An arginine, long and positively charged, sits in a loop among the leucines, valines and alanines of the target, a DUF1565 domain-containing protein from Methyloceanibacter. The sequence here may represent just one domain.

Target sequence: MTWYVDPKTGLDSNDGRTPETAFKTLSHAIGAASKGDTVLLAAGAYDQDLPRLVGAARVARVTVGVVGGH

Starting nanobody: EVQLVESGGGLVQPGGSLRLSCAASGRTSNILAMGWYRQAPGKGRELVAGILTLVGSTGYADSVKGRFTISRDNAKNTLYLQMNSLRPEDTAVYYCAFLRLGGGNTLDDAEDYWGQGTLVTVSS

Predicted starting complex, target first:
Amino acid sequence: MTWYVDPKTGLDSNDGRTPETAFKTLSHAIGAASKGDTVLLAAGAYDQDLPRLVGAARVARVTVGVVGGH
Amino acid sequence: EVQLVESGGGLVQPGGSLRLSCAASGRTSNILAMGWYRQAPGKGRELVAGILTLVGSTGYADSVKGRFTISRDNAKNTLYLQMNSLRPEDTAVYYCAFLRLGGGNTLDDAEDYWGQGTLVTVSS
Repeated sequence: MTWYVDPKTGLDSNDGRTPETAFKTLSHAIGAASKGDTVLLAAGAYDQDLPRLVGAARVARVTVGVVGGH
Repeated sequence: EVQLVESGGGLVQPGGSLRLSCAASGRTSNILAMGWYRQAPGKGRELVAGILTLVGSTGYADSVKGRFTISRDNAKNTLYLQMNSLRPEDTAVYYCAFLRLGGGNTLDDAEDYWGQGTLVTVSS
């Protein structure tokens, strides 16, 4: 399953299933995702995620990619 | 298999500047995130500045915004932290860290890599 994150326009209360209903934070998307899912990141400032990314991200079993990129 | 070596720390007066460098070697492909952390005596390690490399996003702790700038040189596999307007409360051991994704860009295979740290002392 594919999840979308957009730090500018997203809301963690969204369903995360389309670019238009993206989550706001990468951390929220990782918590929602299951093993084998993909999380796609839009461009923007990920200030709220960066403090926790190193050290915490390893519990998520998901693929991370970028919107419009590889 | 990634080695990180910090440099650039030292003693500086309040208001001064330092630039920290973190040279990366080994298997440096598939880096998701890079960052500078610091640990003052008797305190926990806290993020100072970071880059989410897949989207090119940078972020800063509130205490350093406007004073510190993170940057990198991909050709040299080197991460930098420019620290301006230093204050005594910036005194800490500064560590760089890289998060490398595993095969297939998965987080469950990701590995944290840390440098040995470089001491920054801000004192008159």

All structures and outcomes below are computed predictions, untested by experiment. Numbering runs sequentially along each chain, not by an antibody scheme. Each mutant is built from and compared with the current lead, the best nanobody so far.

## Mutant 1: Ala110→Tyr

Against the target, the CDR3 mutant Ala110→Tyr is predicted to perform worse than the starting design. Neither can be placed reliably on the target, so contacts offer no explanation. The starting design remains the current lead.

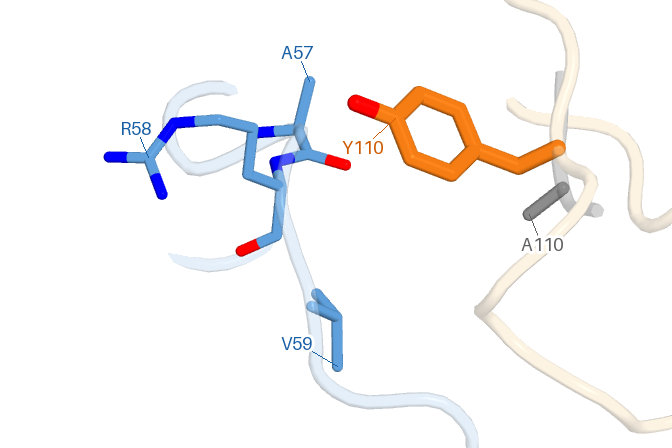
Ala110→Tyr, with the old side chain gray, the new one orange, and target Ala57, Arg58 and Val59 blue. Here and below, any dashes link polar atoms that lie close in one sampled model; the description keeps to bonds found in a majority of the models.

## Mutant 2: Ala33→Val

With Ala33→Val in CDR1, interaction with the target is expected to be favoured. A credible pose emerges, with the valine against target Leu50, Leu53 and Val54. Its extra methyl groups plausibly provide a foothold on this hydrophobic patch. The mutation is kept.

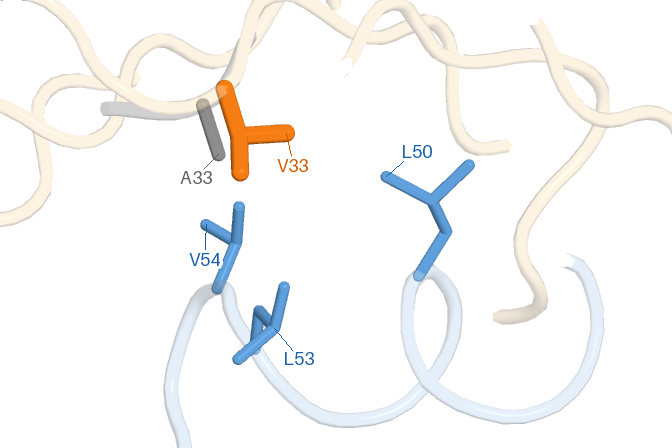
Ala33→Val with target Leu50, Leu53 and Val54.

## Mutant 3: Ala97→Leu

Ala97→Leu in CDR3 is likely neutral for predicted binding. Alanine grazes target Val54, while leucine finds no consistent partner. Binder Ser57 gains packing with target Tyr46, perhaps offsetting the contacts that binder Asp112 and Trp114 lose with target Val54. Alanine stays.

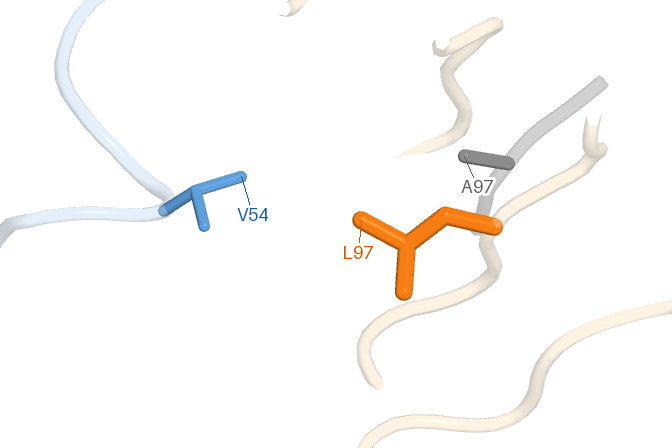
Ala97→Leu with target Val54.

## Mutant 4: Asp112→Glu

According to the modelling, Asp112→Glu in CDR3 leaves binding essentially unaffected. Both acids rest against target Val54 and hydrogen-bond to the backbone of target Gly55. Glutamate loses the salt bridge to target Arg58, and binder Thr106 slips off target Val62, suggesting that neither contact is essential. Aspartate stays.

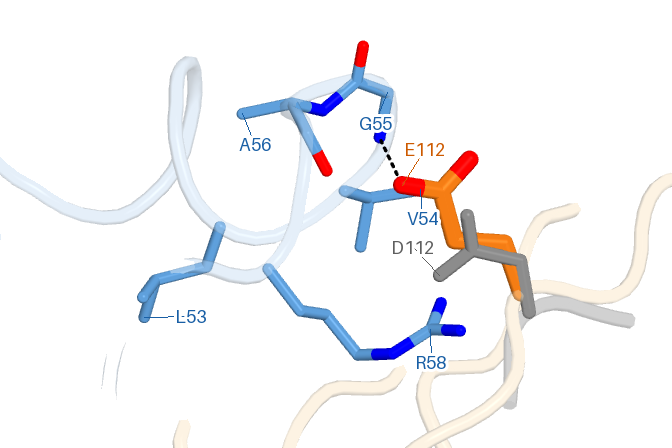
Asp112→Glu with target Val54, Gly55 and Arg58.

## Mutant 5: Gly59→Thr

If Gly59→Thr is introduced into CDR2, predicted binding improves. Glycine only skims target Asp47 and Leu50, whereas threonine packs against both and hydrogen-bonds to the aspartate. A side chain with both hydroxyl and methyl groups seems to suit this mixed surface, although binder Asp108 loses a backbone hydrogen bond with target Ala60. This becomes the current lead.

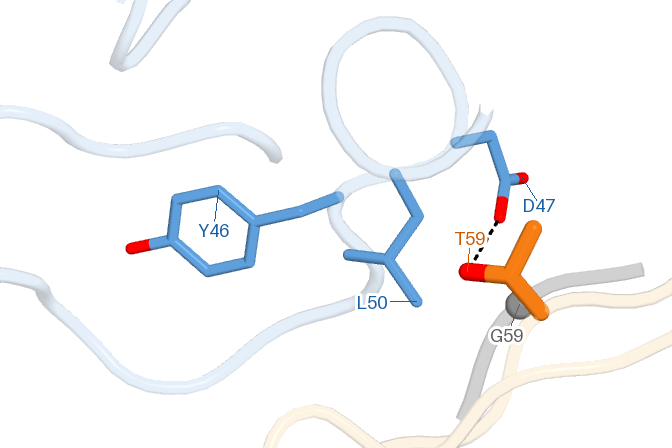
Gly59→Thr with target Tyr46, Asp47 and Leu50.

## Mutant 6: Thr106→Met

The CDR3 mutant Thr106→Met is computed to perform worse than the current lead. Methionine lies against target Arg61, Val62 and Thr63, which threonine merely brushes, but binder Leu107 loses contact with target Val64. Disturbing that neighbour may cost more than the new packing earns. The mutant is set aside.

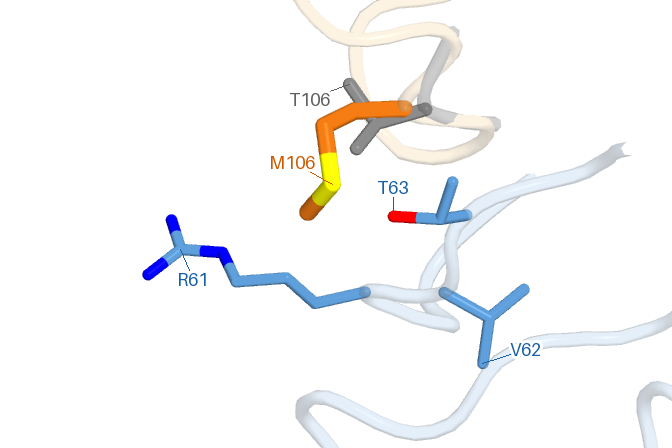
Thr106→Met with target Arg61, Val62 and Thr63.

## Mutant 7: Gly50→Lys and Thr59→Asp

With Gly50→Lys and Thr59→Asp in CDR2, the modelled interaction is strongly disfavoured, and no reliable pose remains. Lysine may bring a charge against hydrophobic target Leu50, which glycine grazed, while aspartate may repel target Asp47, threonine's hydrogen-bond partner. Their effects cannot be separated, and both are dropped.

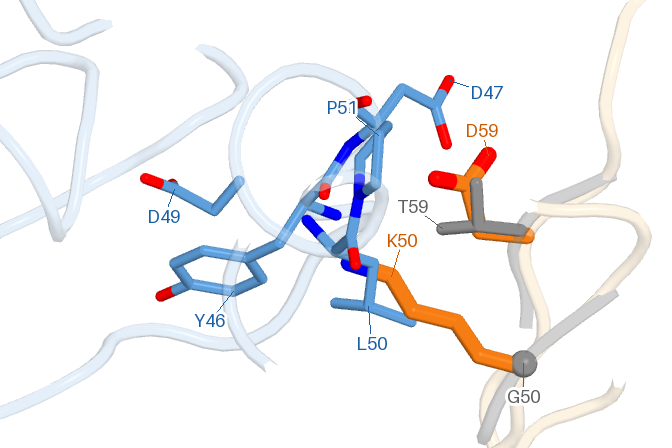
Gly50→Lys and Thr59→Asp laid onto the earlier pose, with target Asp47, Asp49 and Leu50.

## Mutant 8: Leu32→Phe

Leu32→Phe in CDR1 is expected to be neutral for binding. Leucine lightly touches target Leu53, while the aromatic ring reaches target Leu26, Leu41 and Val64. The contacts do not explain why this extra packing brings no gain. Leucine stays.

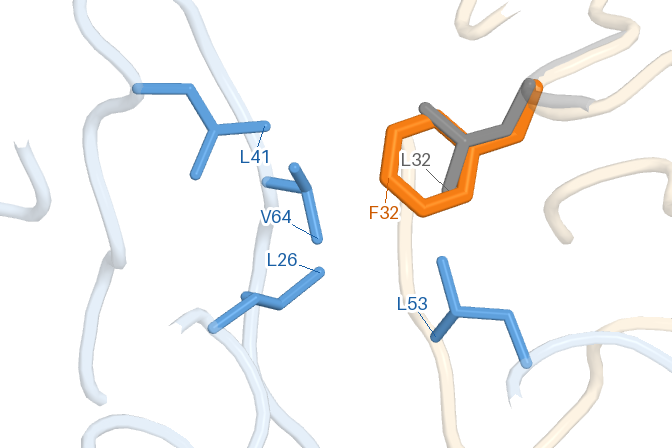
Leu32→Phe with target Leu26, Leu41, Leu53 and Val64.

## Mutant 9: Ala110→Asn

According to the prediction, Ala110→Asn in CDR3 increases binding. Alanine packs against target Arg58 and hydrogen-bonds to it through the backbone, yet asparagine has no lasting target contact. Binder Asp108 and Asp109 now hydrogen-bond to that arginine, binder Tyr37 shifts from target Val54 to Pro51, and binder Val33 leaves target Leu53. The benefit appears indirect, perhaps from a resettled loop. The mutation is kept.

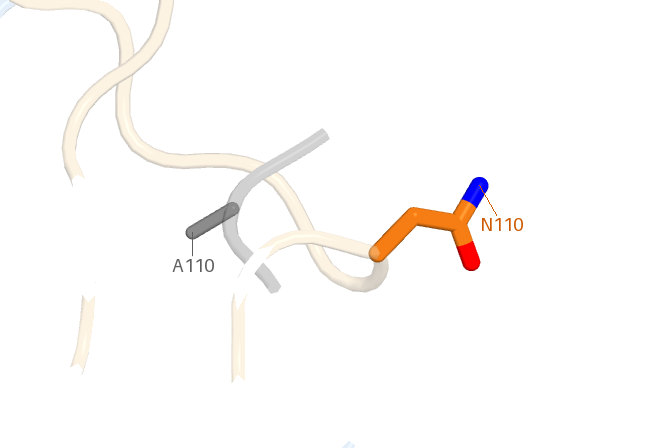
Ala110→Asn, with the old binder laid onto the new pose and no target residue near enough to draw.

## Mutant 10: Ile51→Thr and Ser57→Asp

If Ile51→Thr and Ser57→Asp are introduced into CDR2, predicted binding stays about the same. Binder position 51 hardly reaches target Leu50 either way. Serine's hydrogen bond to target Gly44 gives way to one between backbones, and aspartate packs against target Gly44 and Ala45. Binder Val55 also bonds to that glycine, but binder Leu54 and Thr59 lose packing with target Val64 and Leu50, respectively. Gains and losses may cancel, and neither mutation is kept.

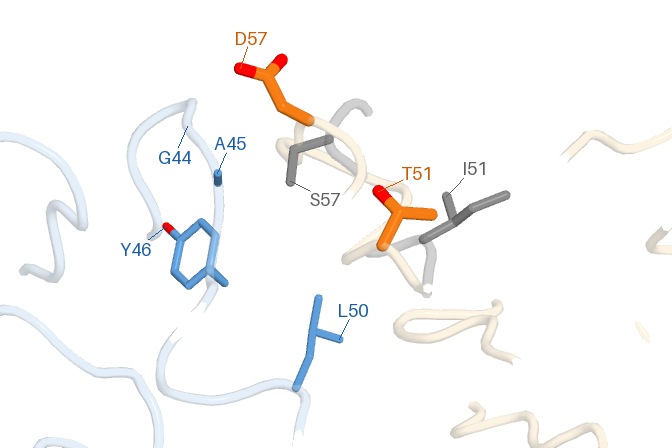
Ile51→Thr and Ser57→Asp with target Gly44, Ala45, Tyr46 and Leu50.

## Mutant 11: Leu54→Arg and Thr106→Met

The mutant combining Leu54→Arg in CDR2 with Thr106→Met in CDR3 is predicted to outperform the current lead. Arginine replaces leucine's packing against target Val64 with a hydrogen bond to its backbone, and binder Leu101 now nestles against that valine. Methionine, like threonine, rests on target Arg61. Methinine's earlier setback hints that arginine drives the gain, but that test used a different lead and arginine is never tried alone. Both are carried forward.

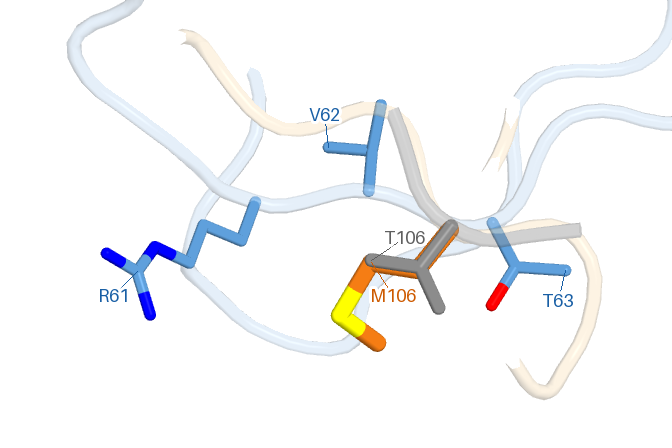
Thr106→Met with target Arg61, Val62 and Thr63.

## Mutant 12: Gly104→Ser

With Gly104→Ser in CDR3, the computed interaction is disfavoured. Both residues only skim target Thr63, but binder Leu99 and Leu107 lose packing with target Arg58 and Val62, respectively. Glycine may permit a loop shape that positions those leucines, and it stays.

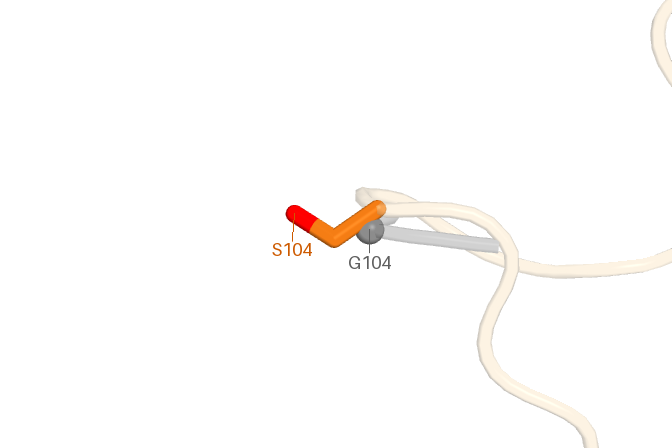
Gly104→Ser, with no target residue close enough to show.

## Mutant 13: Leu52→Tyr

Leu52→Tyr in CDR2 is expected to be highly detrimental to binding. Leucine sits against target Tyr46, whereas the mutant has no dependable pose. The larger, hydroxyl-tipped ring may not fit in that space. Leucine stays.

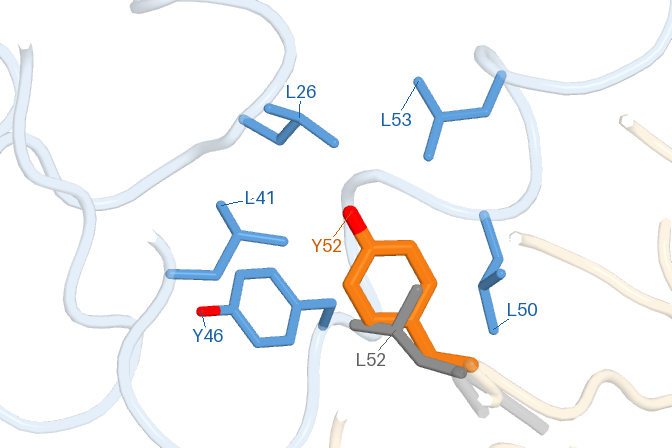
Leu52→Tyr with target Tyr46, Leu26, Leu41, Leu50 and Leu53.

## Mutant 14: Leu107→Gln

According to the modelling, Leu107→Gln in CDR3 sharply decreases binding. Leucine fits among target Ile30, Arg58, Val62 and Val64, pairing its backbone with that of Val62. Glutamine has only a hydrogen bond from its backbone to target Arg61. Binder Asp108 and Asp109 also engage that arginine, but distant binder residues Tyr37 and Ser57 lose contacts. A polar amide apparently cannot replace this hydrophobic anchor, and leucine stays.

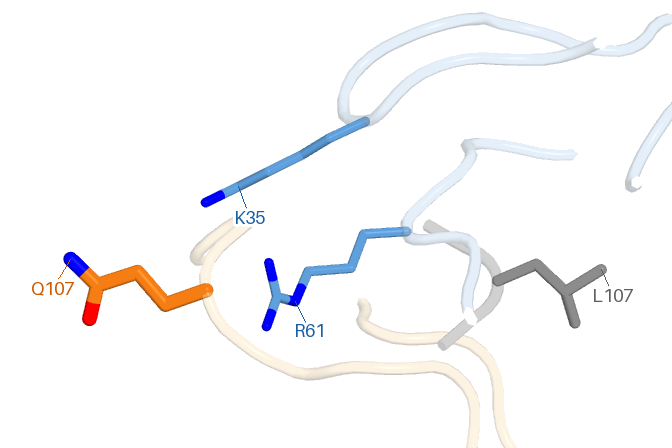
Leu107→Gln with target Lys35 and Arg61, the old binder laid onto the new pose.

## Mutant 15: Ser57→Ala

If Ser57→Ala is introduced into CDR2, predicted binding weakens greatly. Alanine lacks serine's hydroxyl and just brushes target Gly44 and Ala45. The lost hydrogen bond to that glycine's backbone probably matters, since the tolerated double mutant with aspartate here retained a form of it. Serine stays.

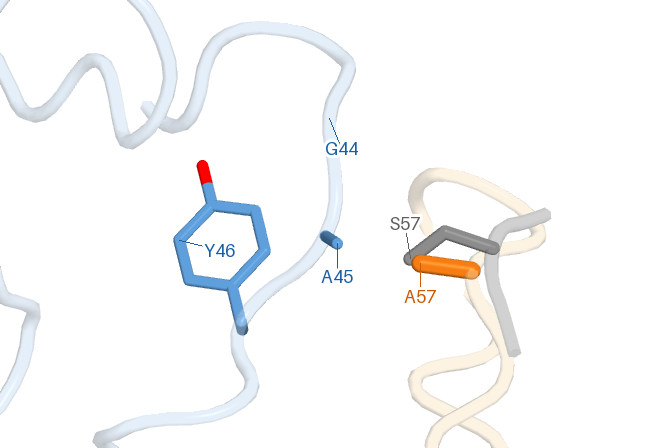
Ser57→Ala with target Gly44, Ala45 and Tyr46.

## Mutant 16: Asp112→Tyr

The CDR3 mutant Asp112→Tyr is predicted to perform far worse than the current lead. Tyrosine keeps the packing against target Val54 and Gly55 but loses the hydrogen bond to Gly55 and the salt bridge to target Arg58. Binder Leu99 and Leu107 also leave that arginine. Because glutamate gave up the salt bridge harmlessly, the missing hydrogen bond or the ring's bulk is the likelier cause. Aspartate stays.

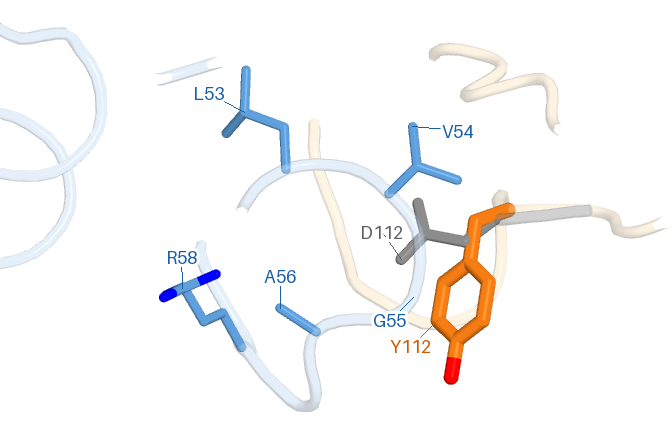
Asp112→Tyr with target Val54, Gly55 and Arg58.

## Mutant 17: Ser57→Thr

With Ser57→Thr in CDR2, interaction is expected to be disfavoured. Threonine preserves the hydrogen bond to target Gly44 and adds packing there, so the contacts leave the decline unexplained. Serine stays.

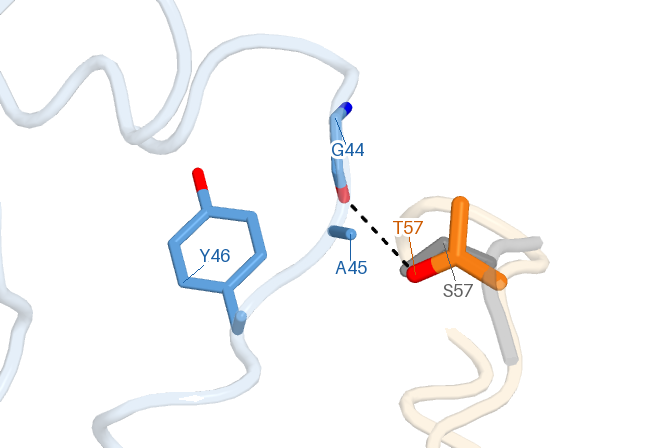
Ser57→Thr with target Gly44, Ala45 and Tyr46.

## What the predictions favour

The best design is mutant 11, which carries Ala33→Val, Leu54→Arg, Gly59→Thr, Thr106→Met and Ala110→Asn. It has a confidently modelled interface and is predicted to perform far better than the starting nanobody.

Final sequence: EVQLVESGGGLVQPGGSLRLSCAASGRTSNILVMGWYRQAPGKGRELVAGILTRVGSTTYADSVKGRFTISRDNAKNTLYLQMNSLRPEDTAVYYCAFLRLGGGNMLDDNEDYWGQGTLVTVSS

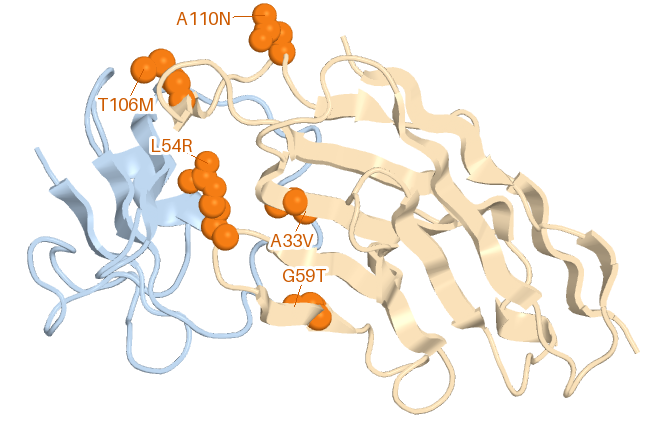
The final complex, with the target pale blue, the binder pale orange and the mutated side chains as orange spheres.

The predictions favour aliphatic side chains against this target's hydrophobic surface: binder Val33 on target Leu50 and Val54, binder Leu52 on target Tyr46, and binder Leu107 among target Ile30, Val62 and Val64.

Around that core, they favour well-placed hydrogen bonds: binder Thr59 to target Asp47, binder Ser57 to the backbone of target Gly44, and an acid at binder position 112 to the backbone of target Gly55. In the binder, Arg54 and Met106 help as a pair, while Gly104 and Asn110 seem to support the shape of CDR3.

On the binder, the predictions argue against tyrosine at 52 or 112, glutamine at 107, alanine or threonine at 57, serine at 104, and Lys50 combined with Asp59. Extra packing alone is no guarantee of better predicted binding, so check what each mutation does to its neighbours' contacts.